The target was the eukaryotic AP complex subunit sigma.

Target sequence: MIRCFLVINNFGKPRLIKFYERLSNEERQKAIEDAYRLVSKRLDDLCNFVEDDNLFGGDSQLIYRHFATLYFIVICDKAESELGILDLIQVYVETLDKSFENVCELDIIFNQQKAGLILDQMITGGLVLETNSQEIVTKYKELERSMKQQEKESSNKNAGGTTGSYNKSPRAF

Starting nanobody sequence: QVQLQESGGGLVQAGGSLRLSCAASGSTVSKNVVTWYRQAPGKQREWVATMGKGGYTLYASSVEGRFTLSRDNAKNTVYLQMNSLKPEDTAVYYCNLDRSLKLYWGQGTQVTVSS

Computed backbone of the complex, before any changes:
Amino acid sequence: MIRCFLVINNFGKPRLIKFYERLSNEERQKAIEDAYRLVSKRLDDLCNFVEDDNLFGGDSQLIYRHFATLYFIVICDKAESELGILDLIQVYVETLDKSFENVCELDIIFNQQKAGLILDQMITGGLVLETNSQEIVTKYKELERSMKQQEKESSNKNAGGTTGSYNKSPRAF
Amino acid sequence: QVQLQESGGGLVQAGGSLRLSCAASGSTVSKNVVTWYRQAPGKQREWVATMGKGGYTLYASSVEGRFTLSRDNAKNTVYLQMNSLKPEDTAVYYCNLDRSLKLYWGQGTQVTVSS
Repeated sequence: MIRCFLVINNFGKPRLIKFYERLSNEERQKAIEDAYRLVSKRLDDLCNFVEDDNLFGGDSQLIYRHFATLYFIVICDKAESELGILDLIQVYVETLDKSFENVCELDIIFNQQKAGLILDQMITGGLVLETNSQEIVTKYKELERSMKQQEKESSNKNAGGTTGSYNKSPRAF
Repeated sequence: QVQLQESGGGLVQAGGSLRLSCAASGSTVSKNVVTWYRQAPGKQREWVATMGKGGYTLYASSVEGRFTLSRDNAKNTVYLQMNSLKPEDTAVYYCNLDRSLKLYWGQGTQVTVSS
């Protein structure tokens, strides 16, 4: 089973966090810090696999890929295939790229809900549901259309005009 | 096949100016993130400046106010204008291009600032 999926930048700043088991805030923060420490210490982009018996109280493996400024990290039990998890990470990045058109770190920072919902089409409850990138995009677009219709209906109900929209500063790092 | 070529490095006296160029082929600089790094002998590579897809710019505190990014889309080139150069700016300057979370690096250009 997949225990968590983390996206963390080169400086240790989390960009996406998904836990598939119940953890306290302290346990979540420790998992993030440990994951970053393990991947950033490697300094060799060729190392995609890290065993650490202390992750999640033991019996876990950490599998990751480094894409540009981002570490894509999966912590799972030892029942998961290492190559299967590497392929899953690759499919997620390809799906993000299809969805954002030349995806970059800023797209994830400003669209964390979208990035998370795309991942939810692939993984639910620590189980891999879908690995076909085009099917994931299709399911996300259907979900996005449904959310936009619900937002339009709520806005019409409130008849109170538009909320002020401010473009978020790129400096929100 | 994405390729980057840096140019414009050289020897300059302190207080002088240089303009570095990062010319790209196989990808469009305006649709991707282009970043300048530098590496002095015996030191780790450090971030200098970044130009994002929308043309926004970010600078390291050590160069802010002295270095300016610009872009020529017709030439598919990003420029780093370096003013008020100091001996501590001496390094090999590298550009990279981030397309779809994949990095492409140039070979680097030497900048030497004499006191």

All structures and outcomes described here were computed, and none was confirmed by experiment.

The first round, V33→I/L101→I, ranked far lower than the starting design. In CDR1, V33 had rested against target C104, while L101 in CDR3 had nestled among target F67, A68, L70, F72, V103 and C104. The variant could not be placed reliably. Isoleucine's branch near the backbone may have fitted that hydrophobic pocket poorly, but the edits were not separated.

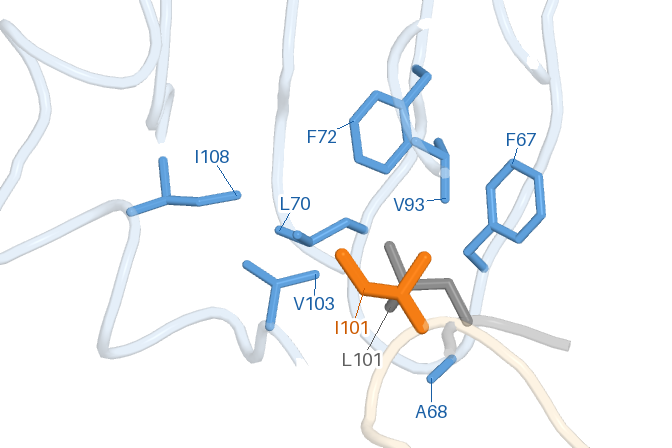
L101→I near target F67, L70, F72 and V103, with the old side chain gray, the new one orange and target residues blue. Dashes in these pictures mark polar contacts in a single prediction; only those that persist from model to model count as bonds in the text.

T50→D, in CDR2, was predicted to weaken binding. T50 had made no stable contact with the target, and the variant's placement was uncertain, so the contacts did not explain the cost of this added negative charge.

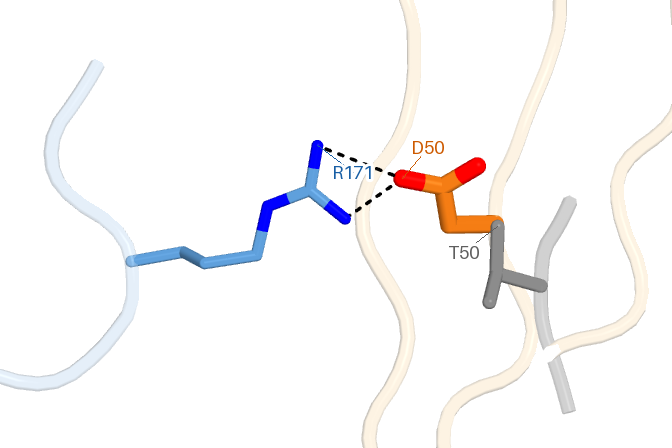
T50→D with target R171.

V33→L/S100→T ranked lower than the incumbent, still the starting design. S100 in CDR3 had hydrogen-bonded to target D97 and N102. Threonine kept the hydroxyl but added a methyl group, while leucine enlarged the side chain facing target C104. Either could have caused crowding, though no dependable complex emerged to show it.

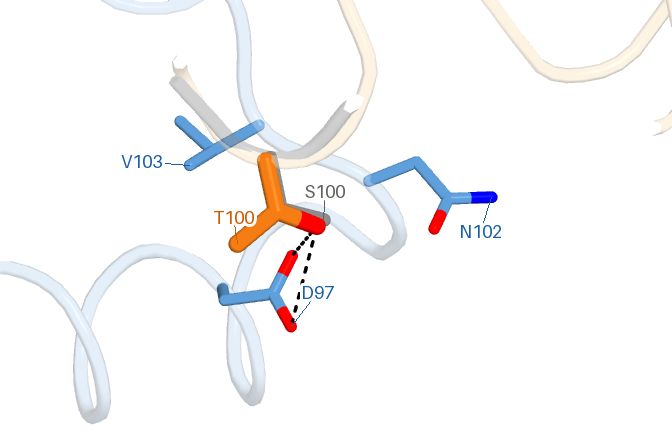
S100→T beside target D97, N102 and V103.

L101→Y was predicted to weaken binding greatly, and left the binder's position unresolved. A rigid ring with a polar tip was probably ill suited to the nonpolar space that leucine had filled.

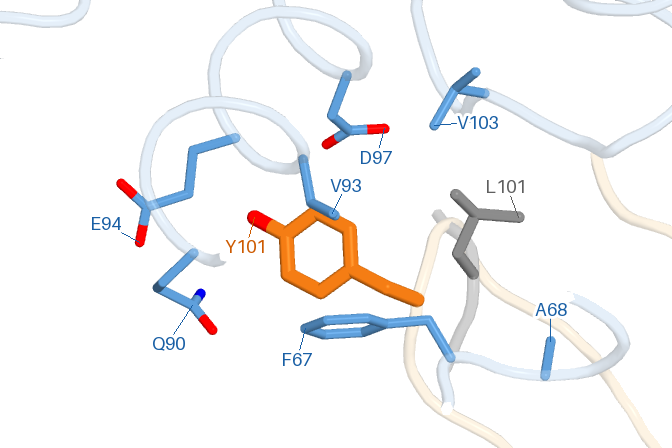
L101→Y laid onto the earlier design's pose, near target F67, Q90, V93 and E94.

With V33→F/L103→V, the design ranked far lower. The pair put a bulky ring at the position facing target C104 and shortened the CDR3 side chain that had leaned on target A68. Crowding and lost reach were both plausible, but there was no trustworthy structure, and neither edit was isolated.

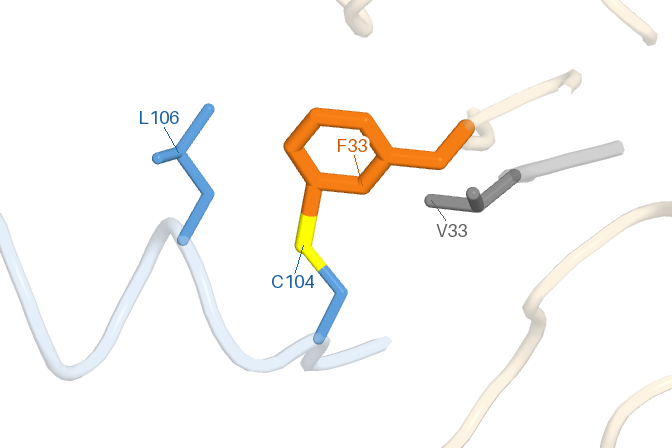
V33→F near target C104 and L106.

S100→A sharply weakened predicted binding and gave no well-defined complex. Alanine lacks the hydroxyl that had bonded to target D97 and N102, suggesting that this polar patch needed a hydrogen-bonding partner.

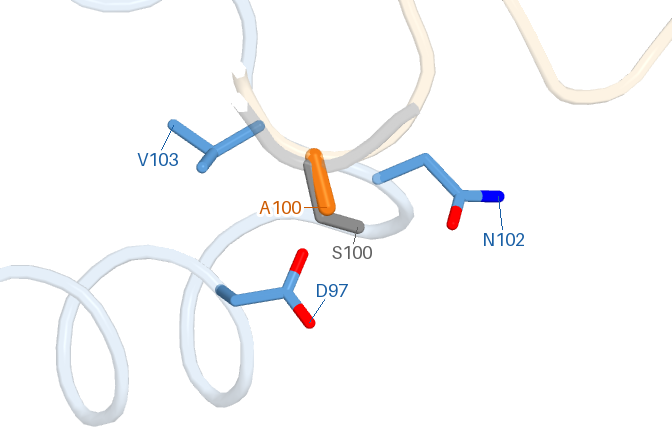
S100→A with target D97, N102 and V103.

G52→Y ranked higher and became the incumbent. Glycine at this CDR2 position had made no lasting contact, whereas tyrosine lay against target L106. The gain probably came from covering a hydrophobic side chain with an aromatic ring where the binder had room to grow.

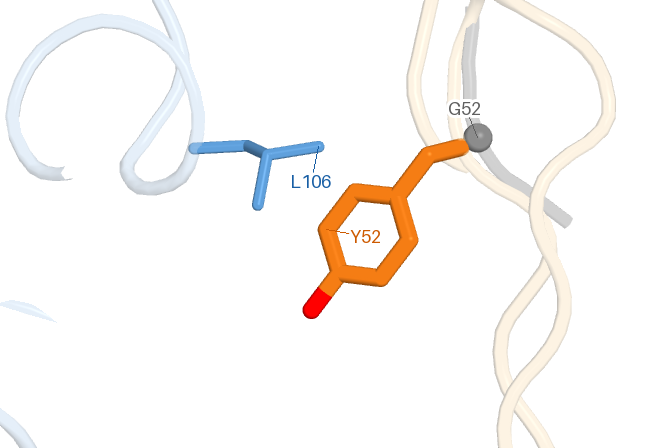
G52→Y and target L106.

S100→H was predicted to strengthen binding and was carried forward with Y52. Histidine kept a hydrogen bond to target D97, packed against both D97 and N102, and bonded to N102 through its backbone. Binder N32 also gained a hydrogen bond to target N102, although binder L101 lost its backbone bond to target V103. The imidazole ring appeared to add contact surface while still satisfying the aspartate.

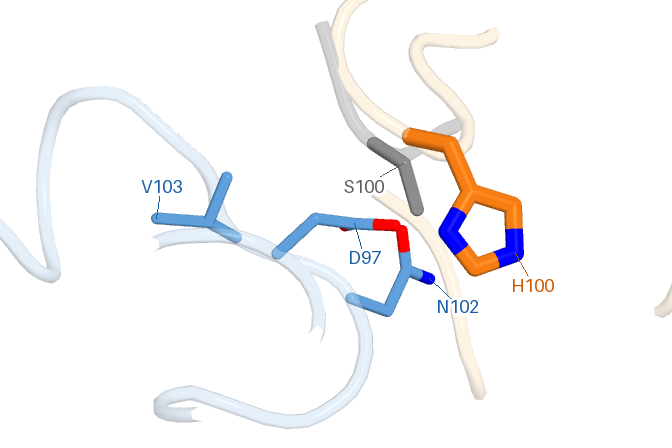
S100→H beside target D97, N102 and V103.

L101→K ranked far below this incumbent and could not be positioned with confidence. Leucine had remained in contact with target F67, A68, F72, V103 and C104, and burying a positive charge among those residues was likely costly.

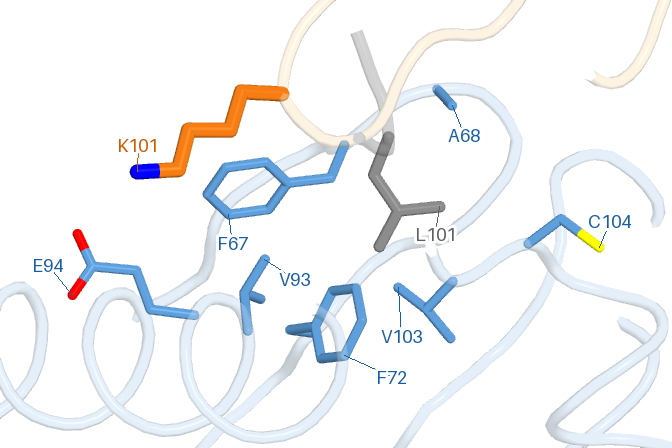
L101→K superimposed on the earlier design's pose, near target F67, F72, V93 and E94.

For H100→N, the prediction was much weaker binding, with no reliable arrangement of the two chains. Asparagine can form hydrogen bonds, so polarity alone seemed insufficient. Serine and histidine may have met target D97 and N102 with a geometry that the amide could not match.

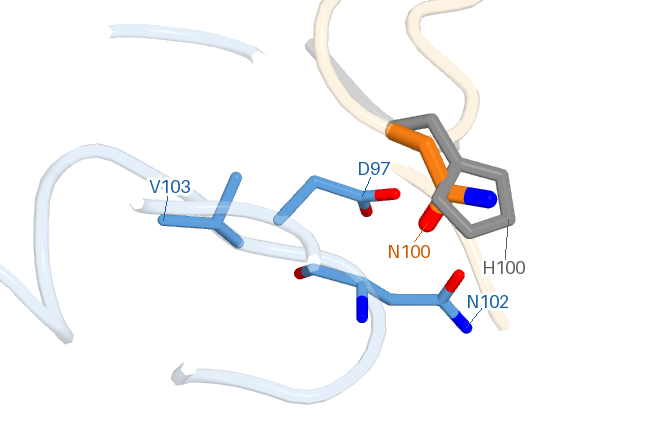
H100→N with target D97, N102 and V103.

L101→F ranked far lower, leaving the binding mode uncertain. Phenylalanine is nonpolar like leucine and lacks tyrosine's hydroxyl, so the result implied that the pocket around target F67 and F72 selected for size and shape as well as hydrophobicity.

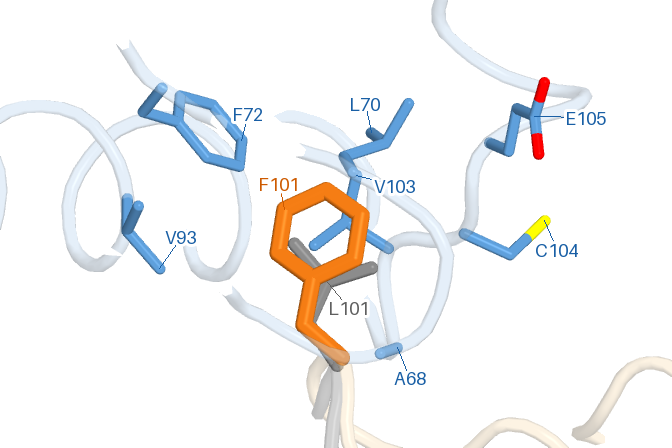
L101→F near target A68, L70, F72 and V103.

L101→R was predicted to weaken binding severely, and no credible complex was obtained. Arginine's length and charge probably both conflicted with the pocket. Leucine had now outranked the aromatic and the basic replacements tried there.

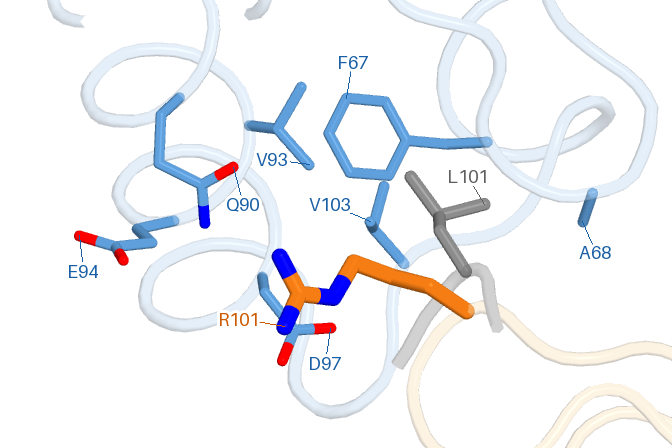
L101→R laid onto the earlier design's pose, near target F67, Q90, E94 and D97.

V33→T/Y56→W ranked higher, and both edits joined Y52 and H100 in the incumbent. Threonine, close to valine in size, stayed against target C104. In CDR2, tryptophan kept tyrosine's contact with target L106 and also reached F110. The binder shifted: its Y52 now packed against and hydrogen-bonded to target D107, and its K53 gained a bond to the backbone of target F100. Wider coverage by the indole ring was a plausible cause, but the credit belonged to the pair.

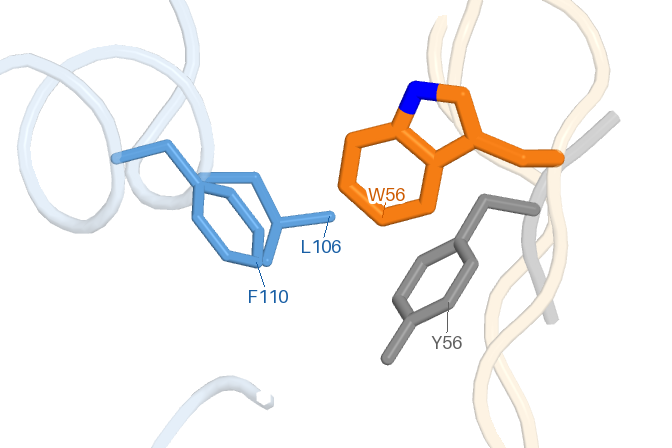
Y56→W with target L106 and F110.

N32→V, in CDR1, weakened predicted binding. Asparagine had hydrogen-bonded to target N102, which valine, with no polar side-chain group, only grazed. Binder D98 gained contact with target C104, while binder L58 lost contact with target P170. The missing hydrogen bond was the most direct explanation.

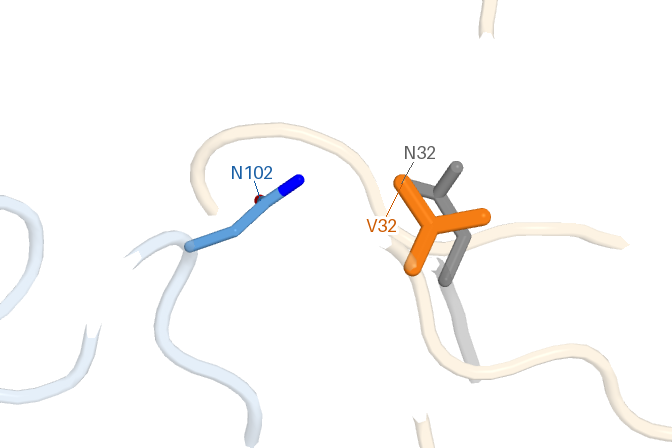
N32→V beside target N102.

L103→A ranked far lower. Alanine still touched target A68 as leucine had, binder D98 gained contact with target C104, and binder L101 recovered its backbone bond to target V103. These contacts did not account for the drop, though alanine presumably buried less nonpolar surface.

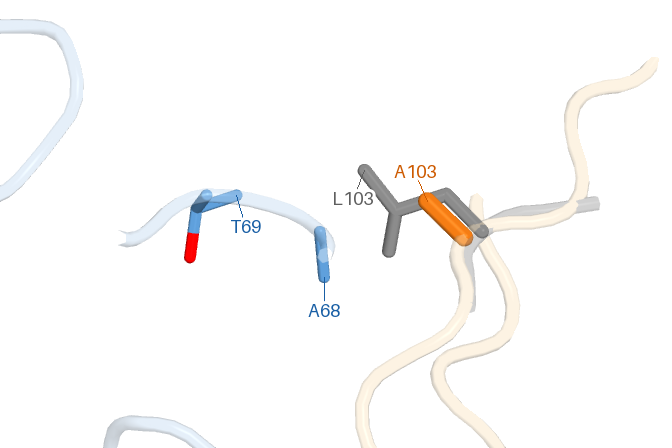
L103→A near target A68 and T69.

L103→I was predicted to weaken binding. Contact with target A68 persisted, but binder L58 parted from target P170. Because isoleucine matches leucine in size, its different branching may have altered how the binder sat.

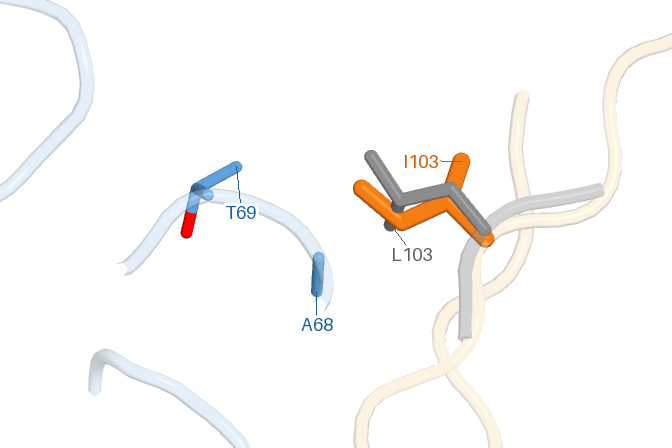
L103→I with target A68 and T69.

D98→N, in CDR3, ranked below the incumbent. Aspartate had only brushed target A68 and the stretch from N102 to E105, and asparagine kept just the faint contacts with A68 and N102. Elsewhere, binder T33 lost its packing against target C104, and binder Y52 lost both its packing and its hydrogen bond with target D107. The aspartate may therefore have acted indirectly, by holding neighboring loops in place.

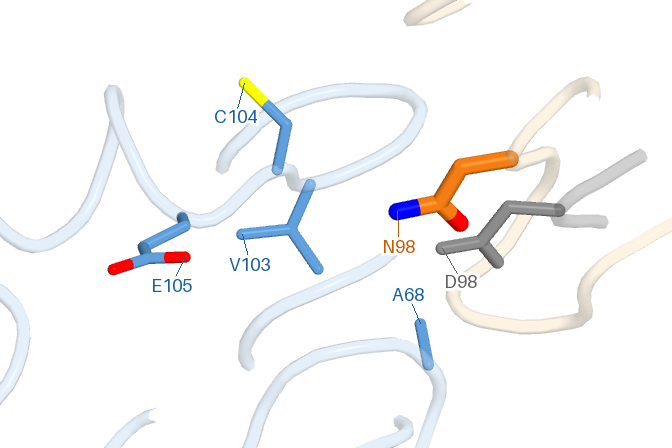
D98→N near target A68, V103, C104 and E105.

The best design overall carried V33→T/G52→Y/Y56→W/S100→H. It ranked far higher than the start, and its interface was predicted with confidence.

Final nanobody sequence: QVQLQESGGGLVQAGGSLRLSCAASGSTVSKNTVTWYRQAPGKQREWVATMYKGGWTLYASSVEGRFTLSRDNAKNTVYLQMNSLKPEDTAVYYCNLDRHLKLYWGQGTQVTVSS

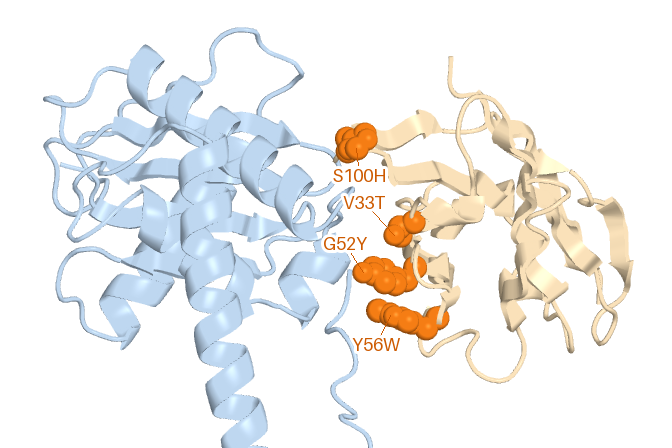
The whole final complex, with the target pale blue, the binder pale orange and the side chains that differ from the start as orange spheres.

Against this target, the predictions favored leucine at binder position 101, seated among target F67, A68, F72, V103 and C104, and another leucine at 103 against target A68. The polar patch at target D97 and N102 was best served by binder H100 and N32. In CDR2, the aromatic side chains of Y52 and W56 together covered target L106 and F110, while binder Y52 and K53 engaged target D107 through a hydrogen bond and a salt bridge, respectively. A small residue at binder position 33 sat against target C104, and aspartate was preferred to asparagine at binder position 98. Binder W47 and L58 contacted target F173 but were never varied.

The predictions disfavored aromatic or basic residues at binder position 101, alanine or asparagine at 100, valine at 32, aspartate at 50, and shorter or differently branched side chains at 103. Larger residues at 33, threonine at 100 and isoleucine at 101 appeared only in lower-ranking pairs of edits, so the case for avoiding them was less certain.